Mutating an antibody Fv against a bacterial DUF1971 domain-containing protein

The starting design is an antibody Fv whose heavy-chain and light-chain loops sit around a short helix and its neighbouring loops and strands on the target, a bacterial DUF1971 domain-containing protein. All structures and binding effects here are computed, not measured.

Target sequence: MSAPTPYRSTPVFDQDTLPAALRARHTTKAGVWGVIRVLEGELRLTILEPPSEVVITPGNPAVILPQQPHLVTPLGPMRMQVDFYDEAPN

Starting design: VH: QITLKESGPTLVKPTQTLTLTCTFSGFSISAIETLVSWIRQPPGKALEWLASIFGNDFKNYNPSLKSRLTVTKDTSKNQVVLTMTNMDPVDTATYYCARLRYTGYDYWGQGTLVTVSS VL: DIQMTQSPSSLSTSVGDRVTITCRASQDIDDFLAWYQQKPGKAPKLLIYDADDLQSGVASRFSGSGSGTDFTFTISSLQPEDVATYFCQQALYYPITFGQGTKLEIK

A model of the two together, with the target as the first chain:
């Protein structure tokens, strides 16, 4: 069984380099899934519609659906990366 | 309806401290999704980002100006305040506050021209 | 700091013409790019965010494309009200940086 592979990934960000755009309301593009991976520490994912929150930890990635409004907040020192898929990553 | 409005002095002498206030309507500075930045534009020149403040009180500053900048918020008044020390004639610019959504600033204040002159 | 270099610096063309402005980032910025219109004495107006997404309330003749380091802004059919300065902005790296602008005029 072959898992989808991302077509693009962000740089690795830490709590100081995490872009402003990711810390405020944003979405992926139509037809694009994001997978948020935390490499170290903890990152809070806030889904805005409907409202929900989850804390992302190493080994427990979160999936962002196409055009889903969200933002992320570091919960202290952390490192993270986003992978983008043009199909559902499973 | 969303508005932002800058207020503060329009004339400042060299070495003085500039204090500008941005007042918001139609959204809350305390909402977790809110990011507001101060951005300036010298006459005829490109925009320069100064600082950002987030709903969770996280702040970020332009490294070239960090020692001179402080941004704070007053959630009870729905305001953000920029303080910039040791003003110099090269700091003459129109100062804007603006809200970030996605990768762009979707709402801007009208701007306030601050002239630094003896 | 990421340098945003626009081309051309000024452009004069006719109503109805297709206008193309380019923006080059000094490093890969993915699609963390916005385009603005600014008229004299006014605050910037957001036209395009995320490189190619049209801001709500913006006319469909405006579009953006590109990713990485090379980006293009297009006005499909120039209108009289489009006389303005246009500039790009990146939001991937701190400090957030803006292009110098392209002044668009009608001849």
């Amino acid at each position: 069984m072959s898992a989808p592979t991302p077509y693009r990934s962000t740089p690795v960000f830490d709590q100081d380099t995490l872009p402003a755009a990711l810390r405020a309301r944003h979405t992926t593009k139509a037809g694009v899934w994001g997978v948020i991976r935390v490499l170290e520490g903890e990152l809070r994912l806030t889904i805005l519609e409907p409202p929900s929150e989850v804390v992302i930890t190493p080994g427990n990635p979160a999936v962002i659906l196409p055009q889903q409004p969200h933002l992320v907040t570091p919960l202290g020192p952390m490192r993270m990366q986003v992978d983008f898929y043009d199909e559902a990553p499973n | 309806q969303i508005t932002l409005k800058e207020s503060g002095p329009t004339l400042v002498k060299p070495t003085q401290t500039l204090t500008l206030t941005c007042t918001f309507s139609g959204f809350s500075i305390s909402a977790i999704e809110t990011l507001v930045s101060w951005i300036r534009q010298p006459p005829g020149k490109a925009l320069e980002w100064l600082a950002s403040i987030f709903g969770n009180d996280f702040k970020n500053y332009n490294p070239s100006l960090k020692s001179r900048l402080t941004v704070t918020k007053d959630t009870s008044k729905n305001q953000v305040v920029l303080t910039m020390t040791n003003m110099d004639p090269v700091d003459t610019a129109t100062y804007y506050c603006a809200r970030l959504r996605y990768t762009g600033y979707d709402y801007w204040g009208q701007g306030t021209l601050v002239t630094v002159s003896s | 700091d990421i340098q945003m270099t626009q081309s051309p610096s000024s452009l004069s063309t006719s109503v109805g013409d297709r206008v193309t402005i380019t923006c080059r980032a000094s490093q890969d910025i993915d699609d963390f790019l916005a385009w603005y219109q600014q008229k004299p004495g006014k605050a910037p107006k957001l036209l395009i965010y995320d490189a190619d997404d049209l801001q709500s309330g913006v006319a469909s003749r405006f579009s953006g494309s590109g990713s990485g380091t090379d980006f293009t802004f297009t006005i499909s059919s120039l209108q009289p009200e489009d006389v303005a300065t246009y500039f790009c902005q990146q939001a991937l790296y701190y400090p957030i940086t803006f292009g110098q602008g392209t002044k668009l005029e009608i001849k």

Numbering runs sequentially along each chain, not by an antibody scheme. Both chains meet the target helix, A20 to R23. The heavy chain also covers target A24 to T27, L48 and L71, while the light chain reaches target R8, F13, L18, P19 and K29. Each design is built on and compared with the reference, the best design so far.

Is binding better after heavy-chain N60L, or not?

Result: Better, the prediction says. Asparagine has no stable contact with the target, whereas leucine grazes target A20, and light-chain Y94 gains packing against target L18. A little more nonpolar contact may explain the gain. This design becomes the reference.

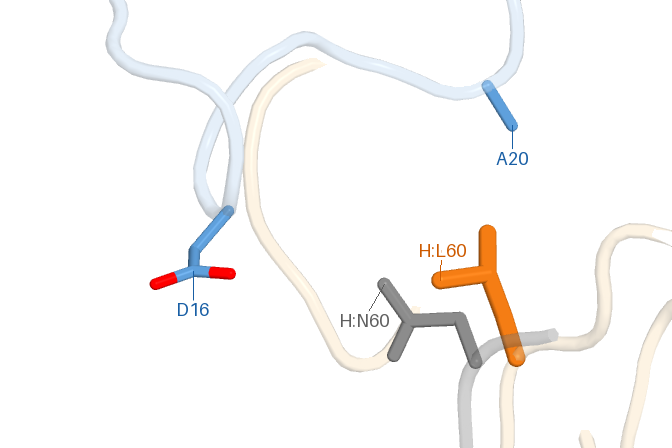
Heavy-chain N60L near target D16 and A20, with the old side chain gray, the new one orange and target residues blue. Only one of the repeated predictions is pictured each time, with dashes for its possible hydrogen bonds; some don't hold up in repeat predictions, and the text doesn't count them.

Could light-chain F32V and L92K cost the binder some of its grip?

Result: Yes, the predicted grip loosens greatly. In the reference, light-chain F32 lies against target P19, A21 and L22, and L92 against target F13. The variant cannot be placed reliably, so lost hydrophobic packing is only a plausible cause, and neither mutation can be singled out.

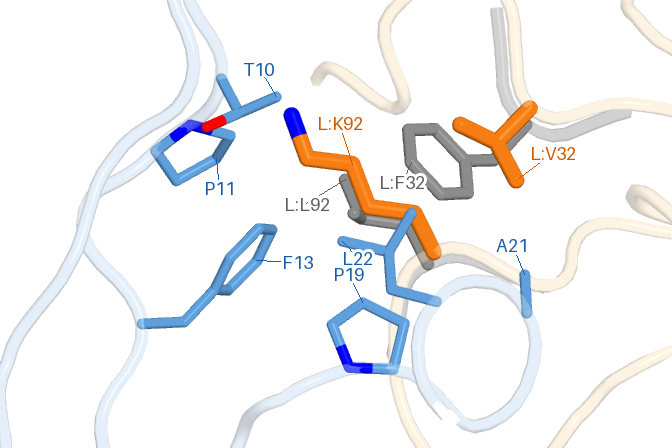
Light-chain F32V and L92K, overlaid on the reference pose, with target F13, P19, A21 and L22.

Would the binder bind better or worse after heavy-chain E33M?

Result: Much worse, as modelled. In the reference, the glutamate rests against target R25 and L48, holding R25 by a salt bridge and a backbone hydrogen bond. Uncharged methionine contacts target L71 instead, and heavy-chain L35 and R101 lose target A24 and R25, respectively. The charge pair may anchor this region.

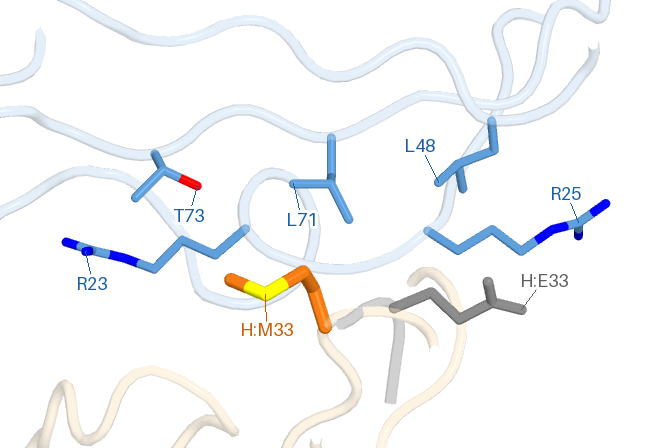
Heavy-chain E33M with target R25, L48 and L71.

Does heavy-chain I32W improve binding, or not?

Result: It does not; predicted binding is worse. Isoleucine only brushes target T46, L48 and L71. Tryptophan settles against L71, but heavy-chain L35 and R101 lose their packing with target A24 and R25, and light-chain D31 its salt bridge to target R8. The bulky ring may shift the binder.

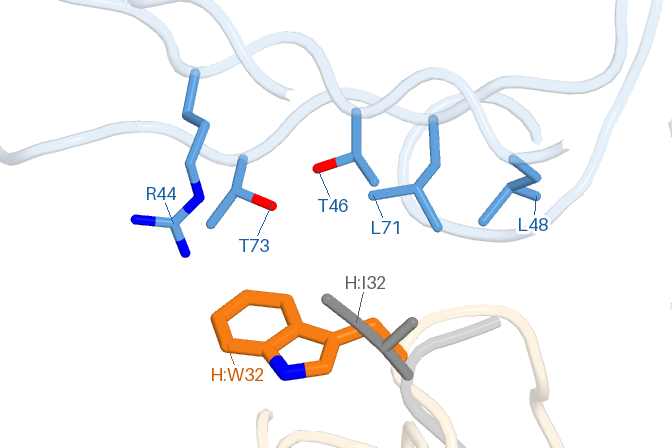
Heavy-chain I32W with target T46, L48 and L71.

Might light-chain D52K loosen the binder's hold?

Result: Yes, the computed hold is far weaker. Aspartate forms a salt bridge with target K29, while lysine finds no lasting partner. Light-chain D50 also loses its hydrogen bond to K29, and light-chain D31 switches from target R8 to K29. The target lysine apparently prefers acidic surroundings.

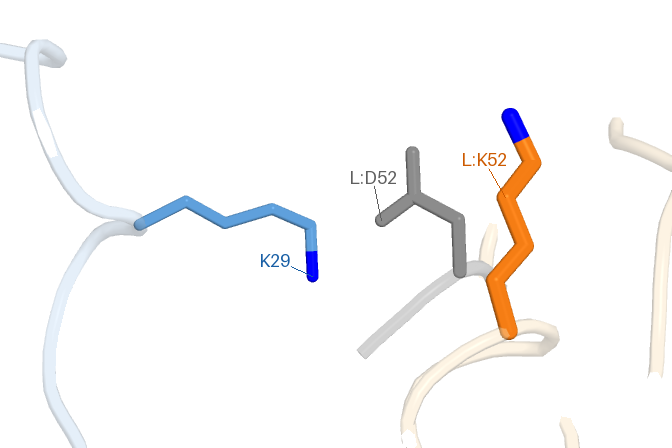
Light-chain D52K with target K29.

Is binding stronger or weaker with heavy-chain R101D?

Result: Far weaker, by prediction. The binder's arginine lies against target R25 despite their like charges. Aspartate offers the opposite charge but hardly reaches R25, and light-chain D31 again trades target R8 for K29. Side-chain reach may matter more than charge here.

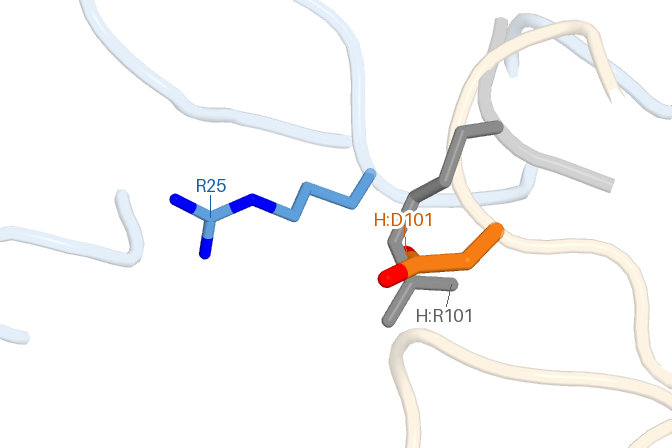
Heavy-chain R101D with target R25.

Is binding better after heavy-chain E33W and Y102T together, or not?

Result: No, it is predicted to be much worse. Tryptophan contacts target L48 and L71 but gives up glutamate's bonds to target R25. Threonine keeps target H26 but loses tyrosine's contact with A21 and backbone bond to R25. Releasing R25 probably hurts, though each mutation's share is unknown.

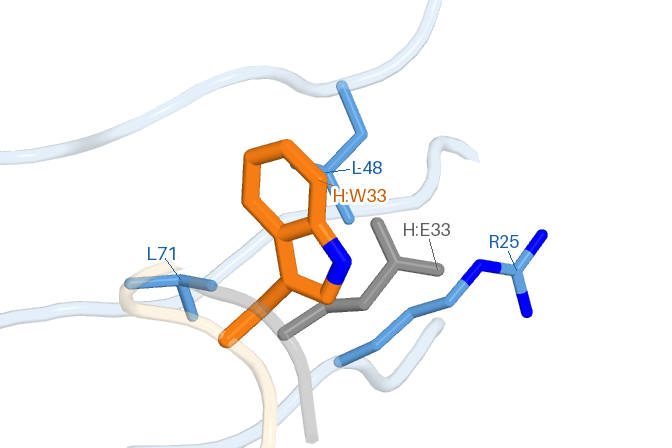
Heavy-chain E33W with target R25, L48 and L71.

Could heavy-chain L35N and Y102F weaken the grip on the target?

Result: Yes, the modelled grip loosens. Leucine fits against target A20 and A24, which polar asparagine only skims. Phenylalanine contacts target H26 and T27, without tyrosine's A21 contact or backbone bond to R25. Either mutation could be responsible.

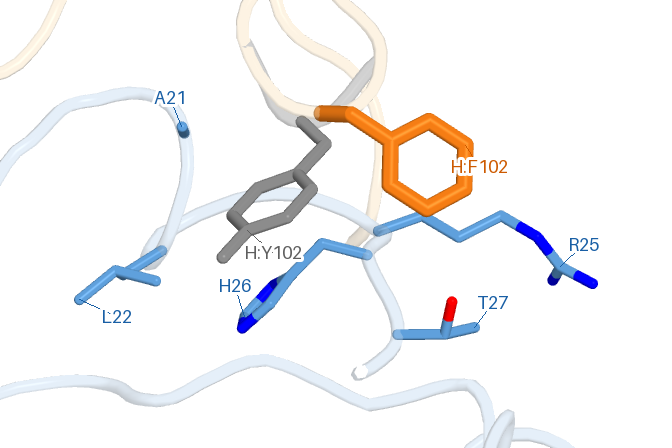
Heavy-chain Y102F with target A21, R25, H26 and T27.

Would the binder hold the target more or less tightly after heavy-chain R101T?

Result: Far less tightly, as computed. Threonine removes the like-charge pairing with target R25, but the variant has no dependable pose from which to read contacts. As with aspartate, the side chain may be too short to replace arginine's packing.

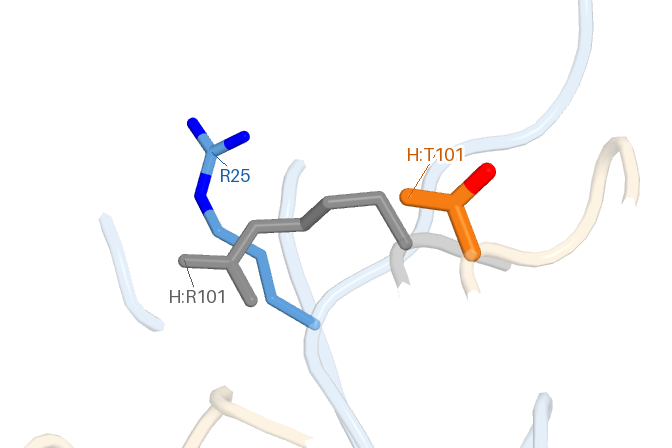
Heavy-chain R101T with target R25.

Does binding improve with heavy-chain Y102N, or not?

Result: Yes, it is predicted to improve. Asparagine keeps the backbone bond to target R25 and the contact with H26, and adds a hydrogen bond to the T27 backbone. Target A21 now meets heavy-chain L100 instead of the tyrosine and light-chain F32. A compact amide seems to suit this loop's backbone. This design, carrying heavy-chain N60L and Y102N, becomes the reference.

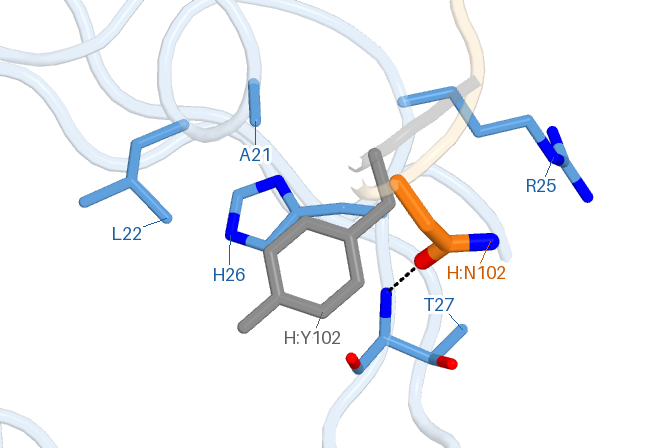
Heavy-chain Y102N with target A21, R25, H26 and T27.

Could heavy-chain E33M cost this new reference some grip?

Result: Yes, the predicted grip slackens. This time methionine preserves the backbone bond to target R25 and the packing against R25 and L48. Only the salt bridge disappears, which suggests that the charge itself contributes.

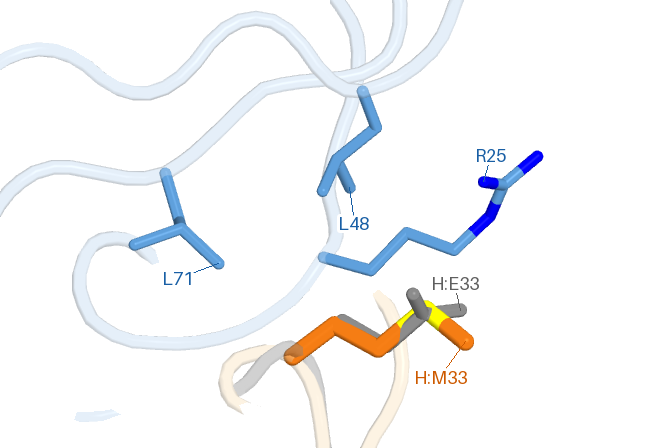
Heavy-chain E33M with target R25, L48 and L71.

Does the binder fare better or worse with heavy-chain L35W and light-chain F32M?

Result: Much worse, in the prediction. Tryptophan contacts target A20 and R23 where leucine meets A20 and A24, and methionine keeps target P19 but loses phenylalanine's contact with L22. Heavy-chain F54 and L100 also lose helix contacts. Together, the mutations seem to spoil the fit around the helix.

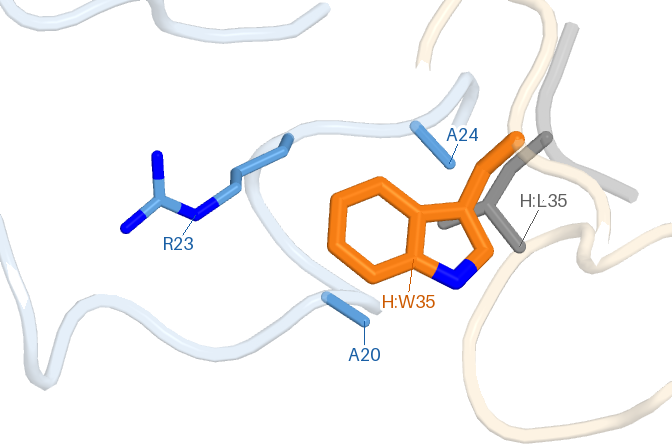
Heavy-chain L35W with target A20, R23 and A24.

Is binding better after heavy-chain I32P, or not?

Result: Not better; predicted binding is about the same. Isoleucine rests against target L71, while proline only grazes L71 and R23. That packing appears dispensable, and the reference stays.

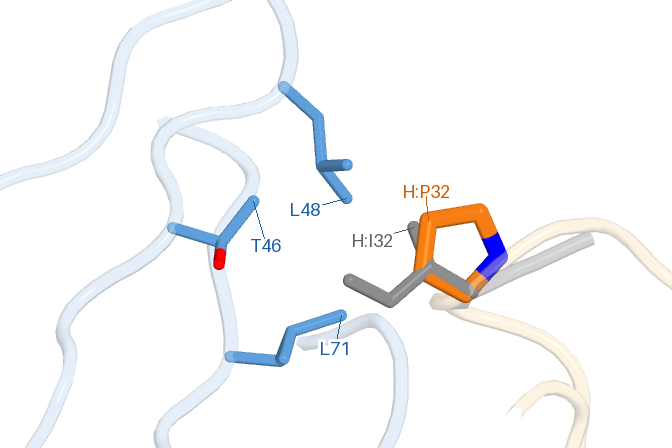
Heavy-chain I32P with target T46, L48 and L71.

Might light-chain D31S and F32H weaken the binder's hold?

Result: Yes, the modelled hold weakens sharply. Serine loses aspartate's salt bridge to target R8 and merely brushes K29. Histidine makes no consistent contact where phenylalanine covers target P19 and L22, and light-chain Y94 loses packing with target T17 and L18. Lost charge, lost packing or both may be the cause.

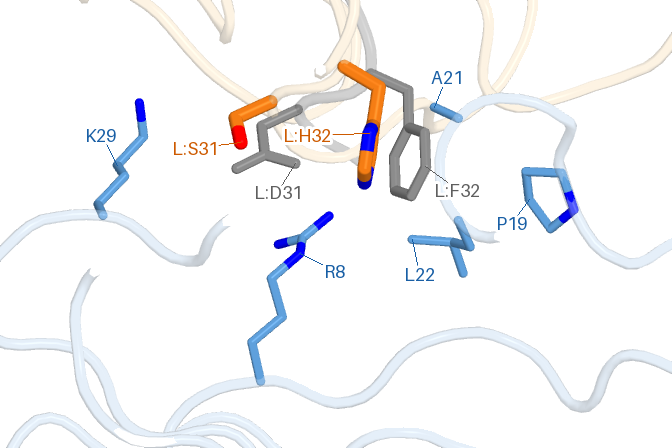
Light-chain D31S and F32H with target R8, P19, L22 and K29.

Would the binder bind better or worse after heavy-chain E33R?

Result: Far worse, by computation. Arginine retains the backbone bond to target R25 and the packing with R25 and L48, but a like-charge pair replaces the salt bridge. Repulsion probably explains why it costs more than neutral methionine does on the same reference.

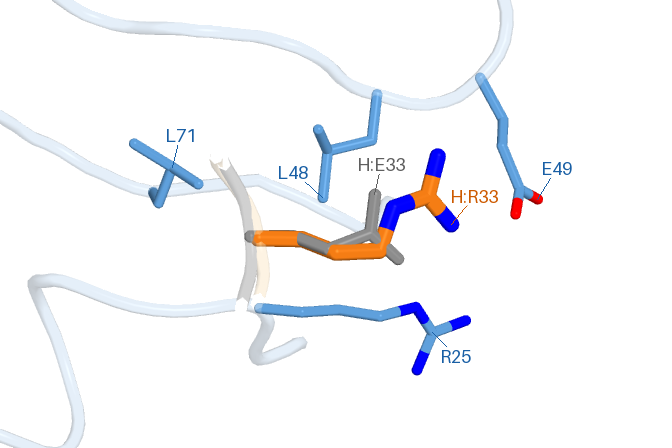
Heavy-chain E33R with target R25, L48, E49 and L71.

Does heavy-chain F54E strengthen binding, or not?

Result: No, binding is expected to stay similar. Phenylalanine contacts target A20 and R23; glutamate loses A20 but adds a salt bridge to R23. The gain and loss may cancel, and the mutation is not kept.

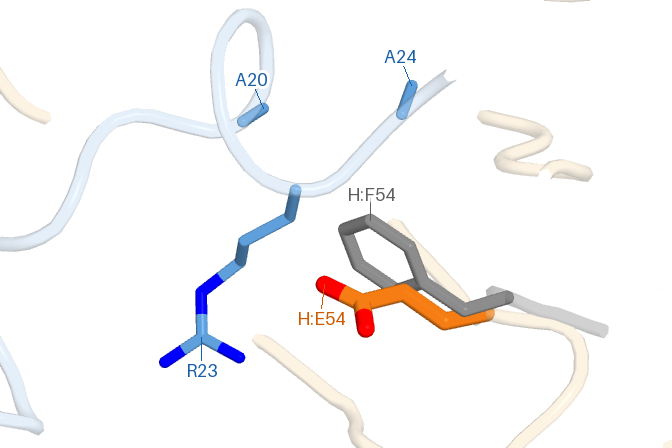
Heavy-chain F54E with target A20, R23 and A24.

Could heavy-chain F54L and light-chain D30L cost the binder some grip?

Result: No, the predicted grip tightens. Heavy-chain L54 keeps target R23 and lets go of A20, while light-chain L30 exchanges a salt bridge to target R8 for packing against R8 and T10. Light-chain Y94 gains a hydrogen bond to target R23. These new contacts may outweigh the losses, but neither mutation can be credited alone. Both are kept.

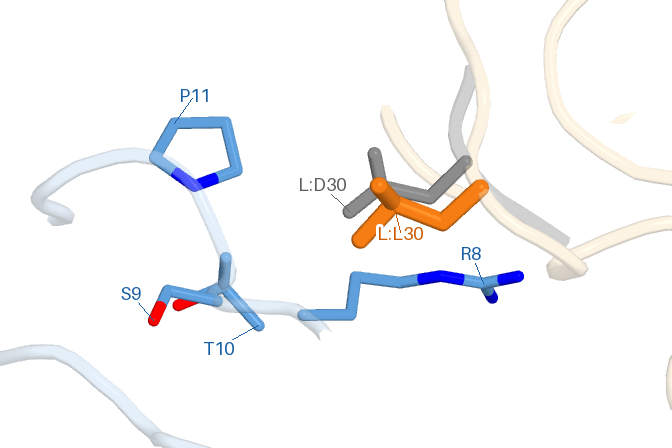
Light-chain D30L with target R8, S9, T10 and P11.

The best design overall carries heavy-chain F54L, N60L and Y102N with light-chain D30L. It is predicted to bind far better than the start, through a confidently modelled interface.

Final design: VH: QITLKESGPTLVKPTQTLTLTCTFSGFSISAIETLVSWIRQPPGKALEWLASILGNDFKLYNPSLKSRLTVTKDTSKNQVVLTMTNMDPVDTATYYCARLRNTGYDYWGQGTLVTVSS VL: DIQMTQSPSSLSTSVGDRVTITCRASQDILDFLAWYQQKPGKAPKLLIYDADDLQSGVASRFSGSGSGTDFTFTISSLQPEDVATYFCQQALYYPITFGQGTKLEIK

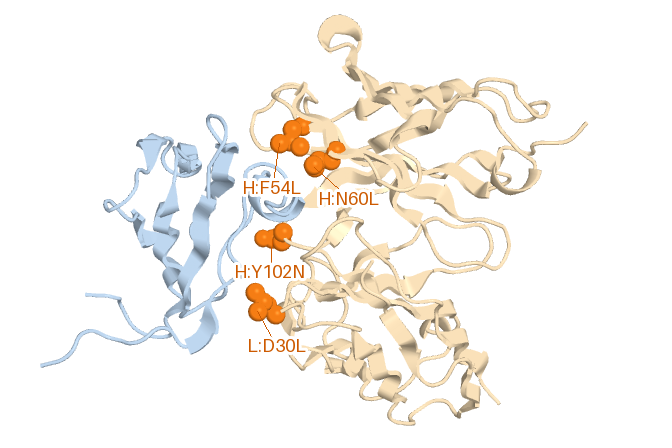
The final complex, with the target pale blue, the binder pale orange and side chains that differ from the start as orange spheres.

The predictions favor a binder that holds the target loop from R25 to T27 with an acid at heavy-chain 33, a long arginine at 101 and a hydrogen-bonding asparagine at 102. They also favor leucine at heavy-chain 60 and an acid at light-chain 52, facing target K29. Around the helix and the preceding loop, hydrophobic heavy-chain L35 and light-chain F32 and L92 look worth keeping, although they are changed only in paired mutations. Light-chain Y94 supplies packing and hydrogen bonds but is never varied. Leucines at heavy-chain 54 and light-chain 30 are favored as a pair.

The predictions disfavor removing or reversing the charge at heavy-chain 33, placing lysine at light-chain 52, shortening heavy-chain 101, and putting tryptophan at heavy-chain 32, where proline is tolerated. Charge matching alone is an incomplete guide, because this target's arginines offer surfaces to pack against as well as charges to pair with.